The site on this DUF6593 domain-containing protein poses a problem of mixed chemistry. Its strands expose aliphatic and aromatic side chains among polar ones, and acids and bases are scattered across the strands and adjoining loops. A nanobody covering this surface displaces water from both kinds of group and has to offer each something in return.

Target sequence: MAYNQNPYDSWNTGSDGGSPSIIGALPYTNSSYPLPPTDIVTFTFTSFNPTILNCTVLGPNNRVHFSVSTDASMAGYTVFKGTDSQNIALVQWQNTPLLEVRGLLQQQQINNWLRLASDRSYRAVGIRGACYTWAPQDQYICLWTASSESSGRRCLARISKTYNIVSLELTPEAVRLDLLEACVITTVLLQCGRNID

Starting nanobody (VHH): QVQLVESGGALVQPGGSLRLSCAASGFTGRISLTRWYRQAPGKEREWVAGIISLGNPTSYEDSVKGRFTISRDDARNTVYLQMNSLKPEDTAVYYCAAQTNSGDSPGEKYEYWGQGTQVTVSS

Co-folded model of the target and the binder:
């Protein structure tokens, strides 16, 4: 099966600059990002072979927390593995790609889970019974609490790209809400250069 | 240390069937992807079939589609290759290979291979 390129794929061709877009991948940038606050937990997507669809996700102390594999013999599938080498998520690449996440999501269309808004300004997502929104802010793509939260919208996580390094930063609140797996999966889906809608 | 042991190879007449087994032992982690390969005399090793342990999706090389079926038994840590309608061109040593990260030795423990089992299809 041939996989359609993401129609917003200009950011995966190695172009510098540009603003982030929730429709597609973050552009590469030559600029450093500001250092995160000290209580932020940072995960780094590295060892691309050749894209984020084959990579290692390093957490604090450079420990491997996840790996992402798309094997040539199983090219229609991308597998996420956890620290115990257990497969935790499976993407089936087809015209409308499917996602399954162990213990979190039964198999469903990615665009039903990570739903692109009709005005294309954000993506709505349900995680563990709560609603969240991914949307661009400045040079990041950020995960926000729903606007109806009593304490207002809070940024729970953000994705950035610099020097060919993709980073995912989580607040302590995001860690307590157990959002890491969903955030890692979303980072790969947004940065992989394939159409997920 | 992960060990893979193939079995079930035999001499069989054209049109016959065989079931190969790939039994895995010594794991501290889980197998994520198991593949079968084969190598005929004088030829390059070629991929035959694969199965992923989540959701059990399968994939096959074109010349074996409809004749071969890969499957898993989690309880026995064993992957099978059911080969039906065998042809003389299926004659080869069949190898299984497994991807895992046991955590014992990073990087170089991603892929393990069995010793191979001989399948001969001859009248």
């Amino acid at each position: 099966m041939a996989y359609n390129q993401n129609p917003y794929d200009s950011w995966n061709t190695g172009s510098d600059g540009g603003s982030p877009s929730i429709i597609g991948a973050l552009p590469y940038t030559n600029s450093s990002y500001p250092l995160p606050p000290t209580d932020i937990v940072t995960f780094t997507f590295t060892s691309f072979n050749p894209t984020i669809l084959n990579c290692t996700v390093l957490g604090p102390n450079n420990r491997v927390h996840f790996s992402v594999s798309t094997d040539a013999s199983m090219a229609g599938y991308t597998v996420f593995k956890g620290t115990d080498s257990q497969n935790i998520a499976l993407v089936q690449w087809q015209n409308t790609p499917l996602l399954e996440v162990r213990g979190l999501l039964q198999q469903q269309q990615i665009n039903n889970w990570l739903r692109l808004a009709s005005d294309r300004s954000y993506r709505a997502v349900g995680i563990r019974g709560a609603c969240y929104t991914w949307a661009p802010q400045d040079q990041y793509i950020c995960l926000w609490t729903a606007s109806s939260e009593s304490s207002g919208r809070r940024c729970l996580a953000r994705i950035s790209k610099t020097y060919n390094i993709v980073s995912l930063e989580l607040t302590p609140e995001a860690v307590r809400l157990d959002l890491l797996e969903a955030c890692v999966i979303t980072t790969v889906l947004l940065q992989c250069g394939r159409n997920i809608d | 240390q992960v060990q893979l042991v193939e079995s079930g190879g035999a001499l069989v007449q054209p049109g016959g069937s065989l079931r190969l087994s790939c039994a895995a032992s010594g794991f501290t982690g889980r197998i994520s992807l198991t593949r079968w390969y084969r190598q005929a005399p004088g030829k390059e090793r070629e991929w035959v079939a694969g199965i992923i342990s989540l959701g059990n999706p399968t994939s096959y090389e074109d010349s074996v589609k409809g004749r071969f079926t890969i499957s898993r038994d989690d309880a026995r840590n064993t992957v099978y290759l059911q080969m039906n309608s065998l042809k003389p061109e299926d004659t080869a040593v069949y190898y299984c290979a497994a991807q895992t990260n046991s955590g014992d030795s990073p990087g170089e423990k991603y892929e393990y291979w069995g010793q191979g089992t001989q399948v001969t299809v001859s009248s």

All structures and binding changes here are computed by a model that evaluates predicted interfaces, and none is measured. Residues are numbered sequentially along each chain, without an antibody numbering scheme.

In the starting model, the binder's CDR2 lays I52, L54 and P57 across a patch that includes target M74, Y77, V79, A89 and L90. In CDR1, R30 rests against target Q86, S32 hydrogen-bonds to target K81 and N87, and R35 forms a salt bridge with target D71. CDR3 reaches target D71 through Q99 and target S85 through N101. Every swap is made in the binder and judged against the running best.

Step 1 is G107A, in CDR3, and the predicted effect is positive. The glycine has no lasting contact, whereas the alanine methyl meets target V64. The surrounding loop also shifts: binder P106 gains packing against target F66 and a backbone hydrogen bond to target S67, the bond to target S85 passes from binder N101 to S102, and binder Q99 loses its bond to target D71. The gain may come from the added nonpolar contact, from a less flexible loop settling differently, or from both. A107 is carried forward.

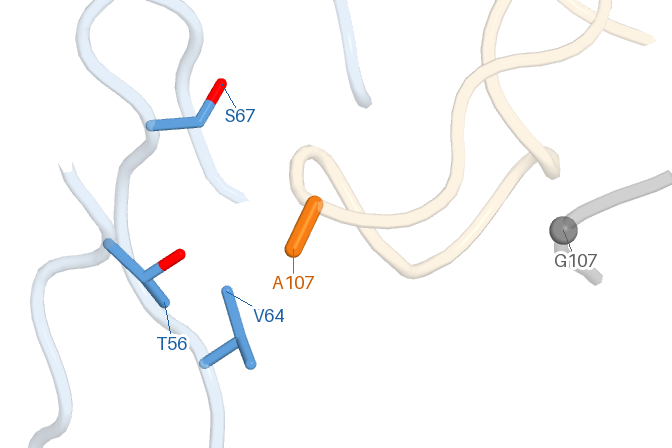
G107A near target T56, V64 and S67, with the old binder laid onto the new pose; the old side chain is gray, the new one orange and the target residues blue. Each close-up shows one of several predicted models, with close polar atoms joined by dashes; the text counts only contacts that most of the models share.

With G103E in step 2, the modelled interaction gets stronger. The CDR3 glycine only grazes target T83, D84 and S85, and the glutamate only grazes S85, so the contacts do not explain the gain. E103 joins the running best.

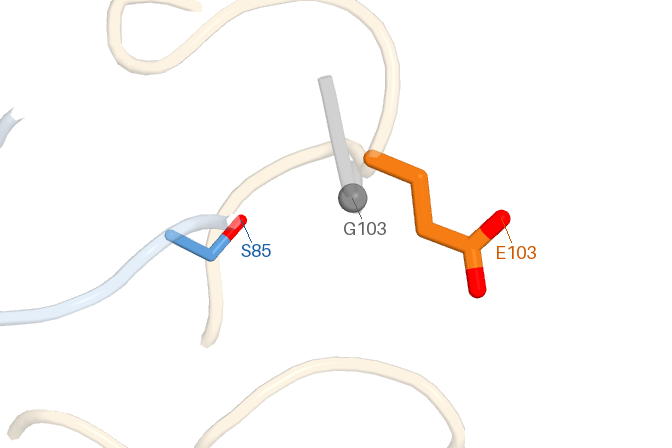
G103E beside target S85.

Step 3, Q99E, is computed to be favorable. By now this CDR3 glutamine has only marginal contact with target D71 and K81. Glutamate keeps nearly the same shape but adds a negative charge, forming a salt bridge with K81 while lying close to the similarly charged D71. The attraction apparently outweighs the repulsion, and E99 is kept.

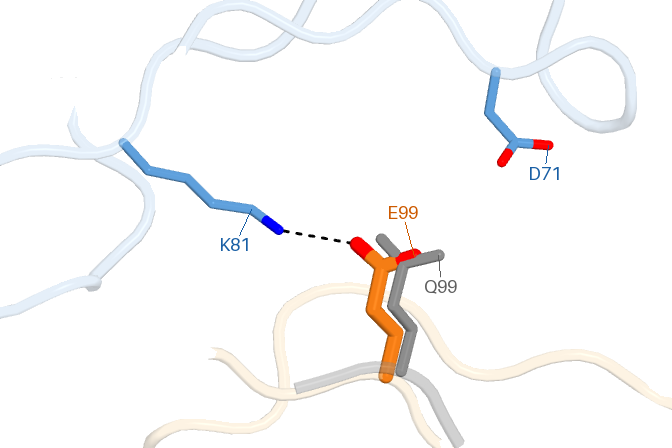
Q99E with target D71 and K81.

Step 4 tries I51F in CDR2 and comes out far behind in the prediction. The isoleucine merely brushes target M74, yet the phenylalanine variant cannot be placed reliably on the target. With so little direct contact to lose, one plausible cause is that the larger ring disturbs the nanobody's own packing beneath CDR2. The running best keeps I51.

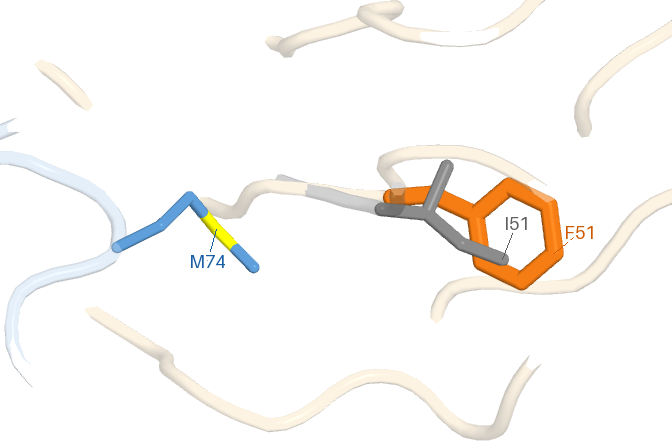
I51F near target M74, laid onto the earlier design's pose.

In step 5 the swap is I52S, and the predicted effect is strongly negative. This CDR2 isoleucine nestles among target M74, Y77, V79 and L90, while the serine variant has no dependable binding geometry. A small hydroxyl side chain would probably leave that hydrophobic patch poorly covered and find few polar partners there. I52 stays.

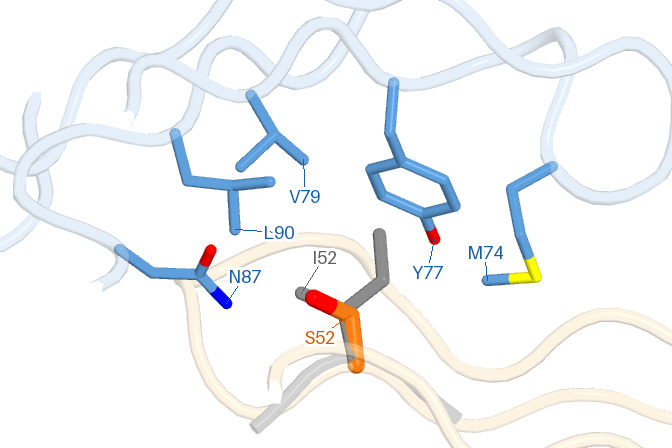
I52S laid onto the earlier design's pose, with target M74, Y77, V79, N87 and L90.

Step 6 combines R30Y in CDR1 with S105N in CDR3, and the pair comes out ahead in the prediction. Binder R30, which at this stage only skims target D84 and S85, gives way to a tyrosine that lies against target Q86 and N87 and hydrogen-bonds to target R102. At binder position 105, asparagine turns a glancing contact with target V64 into packing. Either could account for the gain, and both are carried forward.

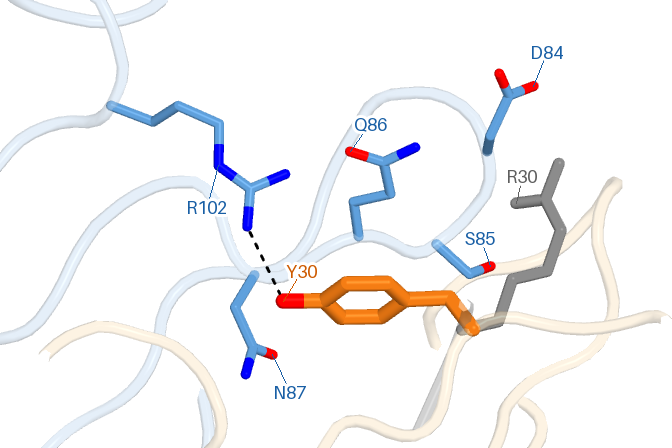
R30Y with target D84, S85, Q86, N87 and R102.

For step 7, L33E and L54R go in together, and the modelled interaction gets much weaker. In the running best, L33 of CDR1 touches target M74, and L54 of CDR2 spans target N87, I88, A89, L90 and E100. The variant yields no trustworthy complex. Putting charges where leucines pack likely costs too much in lost hydration, even with target E100 nearby as a possible partner for arginine. The blame cannot be divided between the swaps, and both leucines remain.

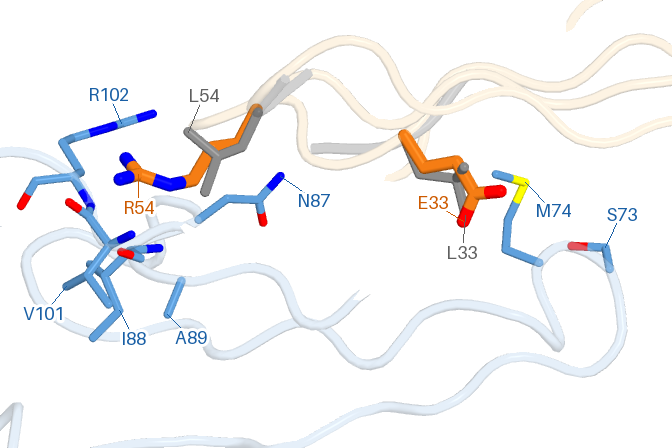
L54R and L33E laid onto the earlier design's pose, with target S73, M74, N87, I88, A89, V101 and R102.

Step 8 pairs Y30E with E103R and is computed to be favorable. Binder E30 replaces the tyrosine's hydrogen bond to target R102 with a salt bridge. It still packs against target N87, and it adds a hydrogen bond to that residue's backbone and a backbone-to-backbone bond with target S85. At binder position 103, the glutamate has come to lie near the negative charge of target D84, and arginine turns that into a salt bridge, with another bond between backbones. Binder S32 loses its hydrogen bond to target K81. Better charge matching is a reasonable explanation, though neither swap is tested alone. Both enter the running best.

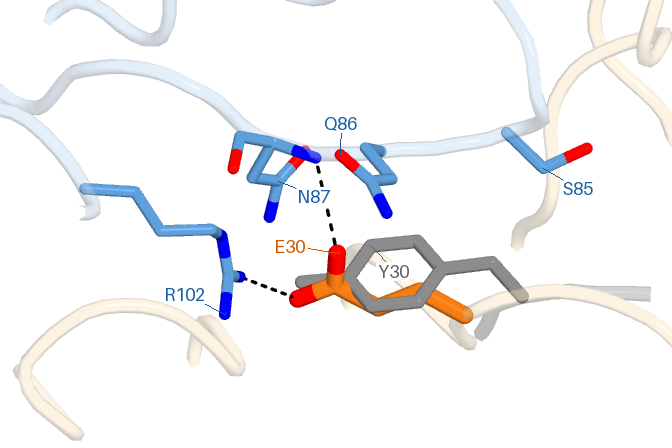
Y30E with target S85, Q86, N87 and R102.

The predicted effect of step 9, P57V, is negative. Valine keeps the CDR2 proline's contacts with target Y77 and L90 and adds target Q92, and binder S32 regains its bond to target K81. These contacts do not account for the loss; perhaps the proline ring helps hold the loop in shape. P57 is retained.

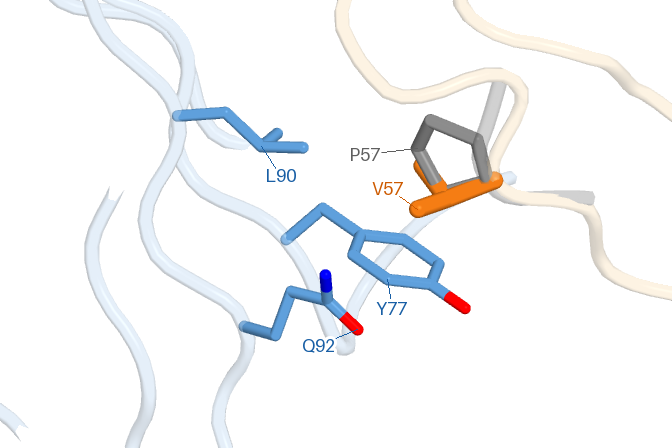
P57V with target Y77, L90 and Q92.

Step 10, K109P in CDR3, is computed to be highly unfavorable. The lysine sits near target K81, a like charge, and the proline makes no persistent target contact. Although that repulsion goes away, binder P106 loses its packing against target F66 and K81, and binder N101 trades packing on K81 for target S85. Proline restricts the backbone and lacks an amide hydrogen, so it may distort the loop that presents those residues. K109 stays.

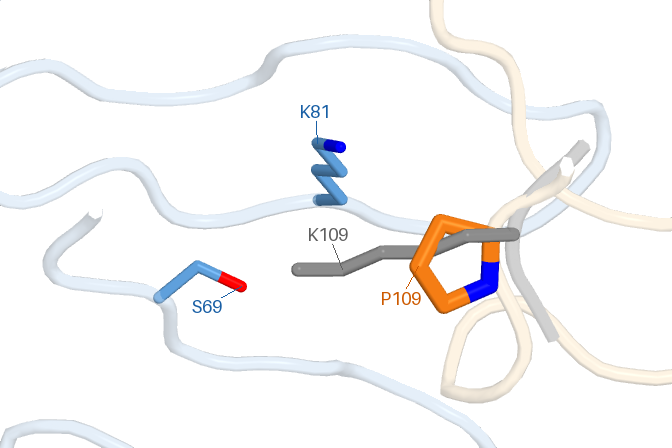
K109P near target S69 and K81.

Step 11 brings L54M and S102F, which come out behind in the prediction. In CDR2, methionine covers the same target residues as leucine and also reaches V101. In CDR3, phenylalanine does no more than brush target S85, just like the serine. Binder S32 again bonds to target K81. Nothing in these contacts clearly explains the loss, though a more flexible side chain at 54 or a ring with little to pack against could carry a cost. Neither swap is kept.

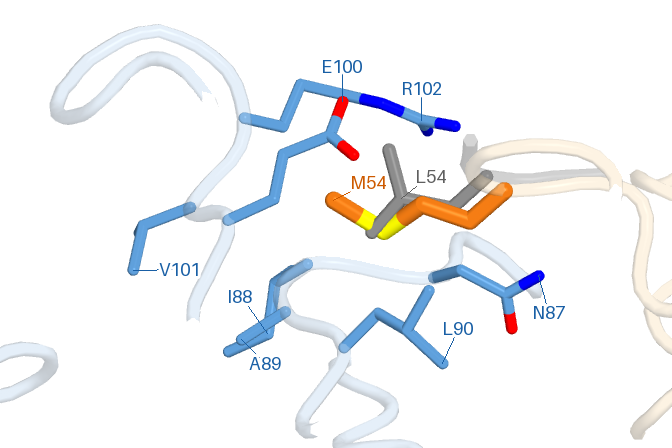
L54M with target N87, I88, A89, L90, E100, V101 and R102.

With E30S and E99A in step 12, the modelled interaction gets far weaker. Serine has only faint contact with target S85 and Q86, giving up the glutamate's hydrogen bonds and its salt bridge to target R102. Alanine makes no stable contact, so the bridge to target K81 goes too. The result suggests that the two acids matter as a set, without showing the share of each. Both glutamates remain.

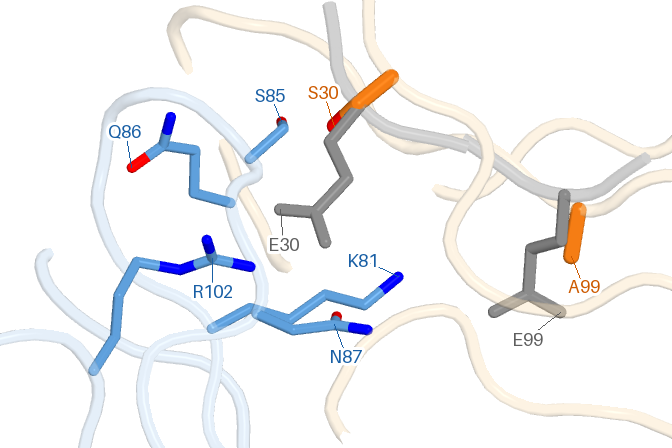
E30S and E99A with target K81, S85, Q86, N87 and R102.

Step 13 makes two neighboring CDR1 swaps, G29F and E30R, and the predicted effect is negative. Phenylalanine leans on target Q86, where glycine only grazes target S85, and binder S32 recovers its bond to target K81. Arginine hydrogen-bonds to the backbone of target D84 but loses the glutamate's links to target S85, N87 and R102. That loss plausibly outweighs the additions, although the separate effect of F29 is unknown. The running best is unchanged.

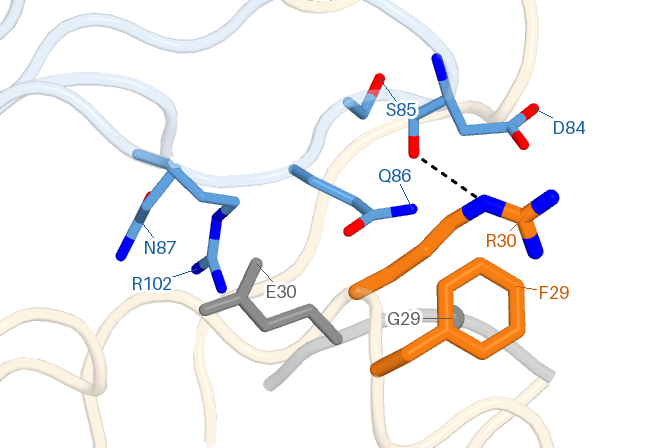
E30R and G29F with target D84, S85, Q86, N87 and R102.

A107V, in step 14, is computed to be unfavorable. The CDR3 alanine now sits in light contact with target T56, V64 and S67, and valine packs against all three. Binder S32 also gains a bond to target K81, and binder N101 gains packing on target S85, so lost contacts are not the explanation. Since alanine is predicted to do better than both glycine and valine, the position may suit a small side chain, with a branched one straining the loop. A107 is retained.

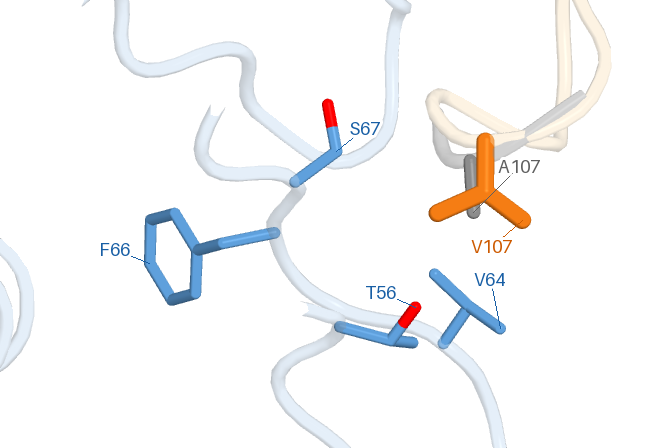
A107V with target T56, V64, F66 and S67.

Step 15 joins R35V to I52Y and falls far behind in the prediction. Valine in CDR1 has no regular contact with the target, forfeiting the arginine's salt bridge to target D71 and hydrogen bond to target S73. Tyrosine in CDR2 still meets target M74 and V79 but touches L90 in place of Y77. Binder K109 picks up a salt bridge with D71, while binder E30 loses packing on target N87, and binder N105 and P106 lose it on target V64. The missing arginine, the bulkier ring or both may shift how the binder sits. Both swaps are dropped.

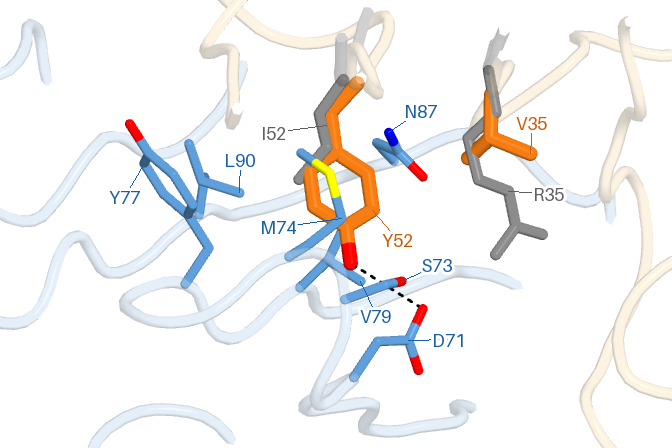
I52Y and R35V with target D71, S73, M74, Y77, V79, N87 and L90.

In step 16, L54Q and P106Q make the modelled interaction much weaker. In the running best, L54 of CDR2 covers target N87 through L90, E100 and R102, while P106 of CDR3 rests on target V64, F66, K81 and G82. With both glutamines, the model finds no convincing placement. Flexible polar amides are probably poor substitutes for these nonpolar side chains, though either swap could dominate. Neither is adopted.

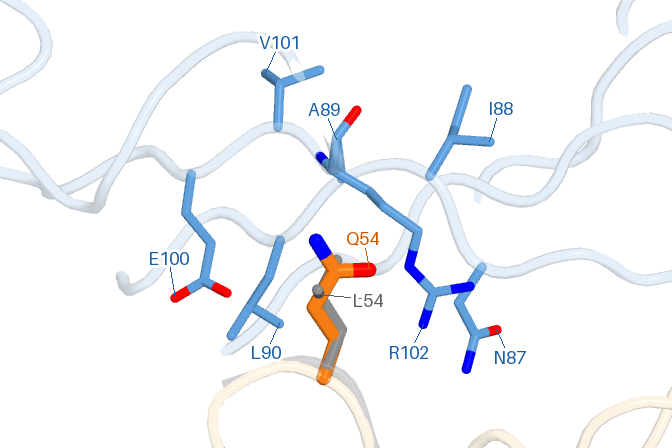
L54Q laid onto the earlier design's pose, with target N87, I88, A89, L90, E100, V101 and R102.

The overall best is the design from step 8, which differs from the start by R30E, Q99E, G103R, S105N and G107A. It comes out far ahead of the start in the prediction, and its interface is modelled with confidence.

Final nanobody: QVQLVESGGALVQPGGSLRLSCAASGFTGEISLTRWYRQAPGKEREWVAGIISLGNPTSYEDSVKGRFTISRDDARNTVYLQMNSLKPEDTAVYYCAAETNSRDNPAEKYEYWGQGTQVTVSS

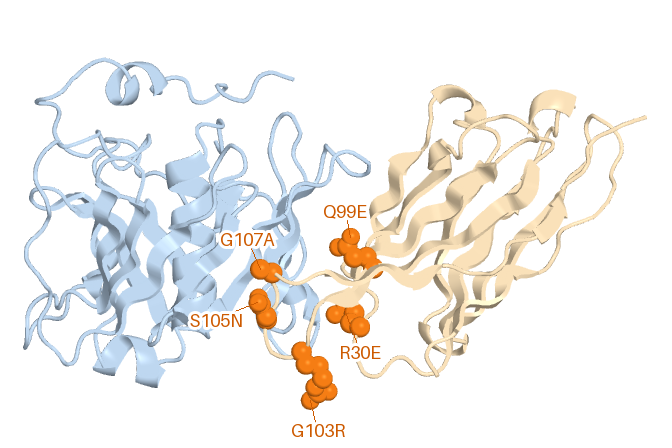
The whole final complex, with the target pale blue, the binder pale orange and the side chains that differ from the start as orange spheres.

Against this target, the predictions favor nonpolar packing on the strands, accompanied by matched charges. The packing comes from binder I52 on target M74, Y77 and V79, binder L54 around target A89 and L90, binder P57 on target Y77 and L90, and binder P106 on target V64 and F66, with N105 and a small alanine at 107 alongside. The preferred charges are acids at binder 30 and 99, facing target R102 and K81, and arginines at binder 35 and 103, facing target D71 and D84. Single swaps support the choices at 52, 57, 99 and 107, while the others rest on paired swaps and modelled contacts.

The predictions disfavor polar or charged replacements at the nonpolar packing positions, as well as variants that remove the salt bridges. They also disfavor changes likely to reshape the binder itself, such as phenylalanine at 51, valine at 57 or 107, and proline at 109, even when the change adds a contact or removes a like charge.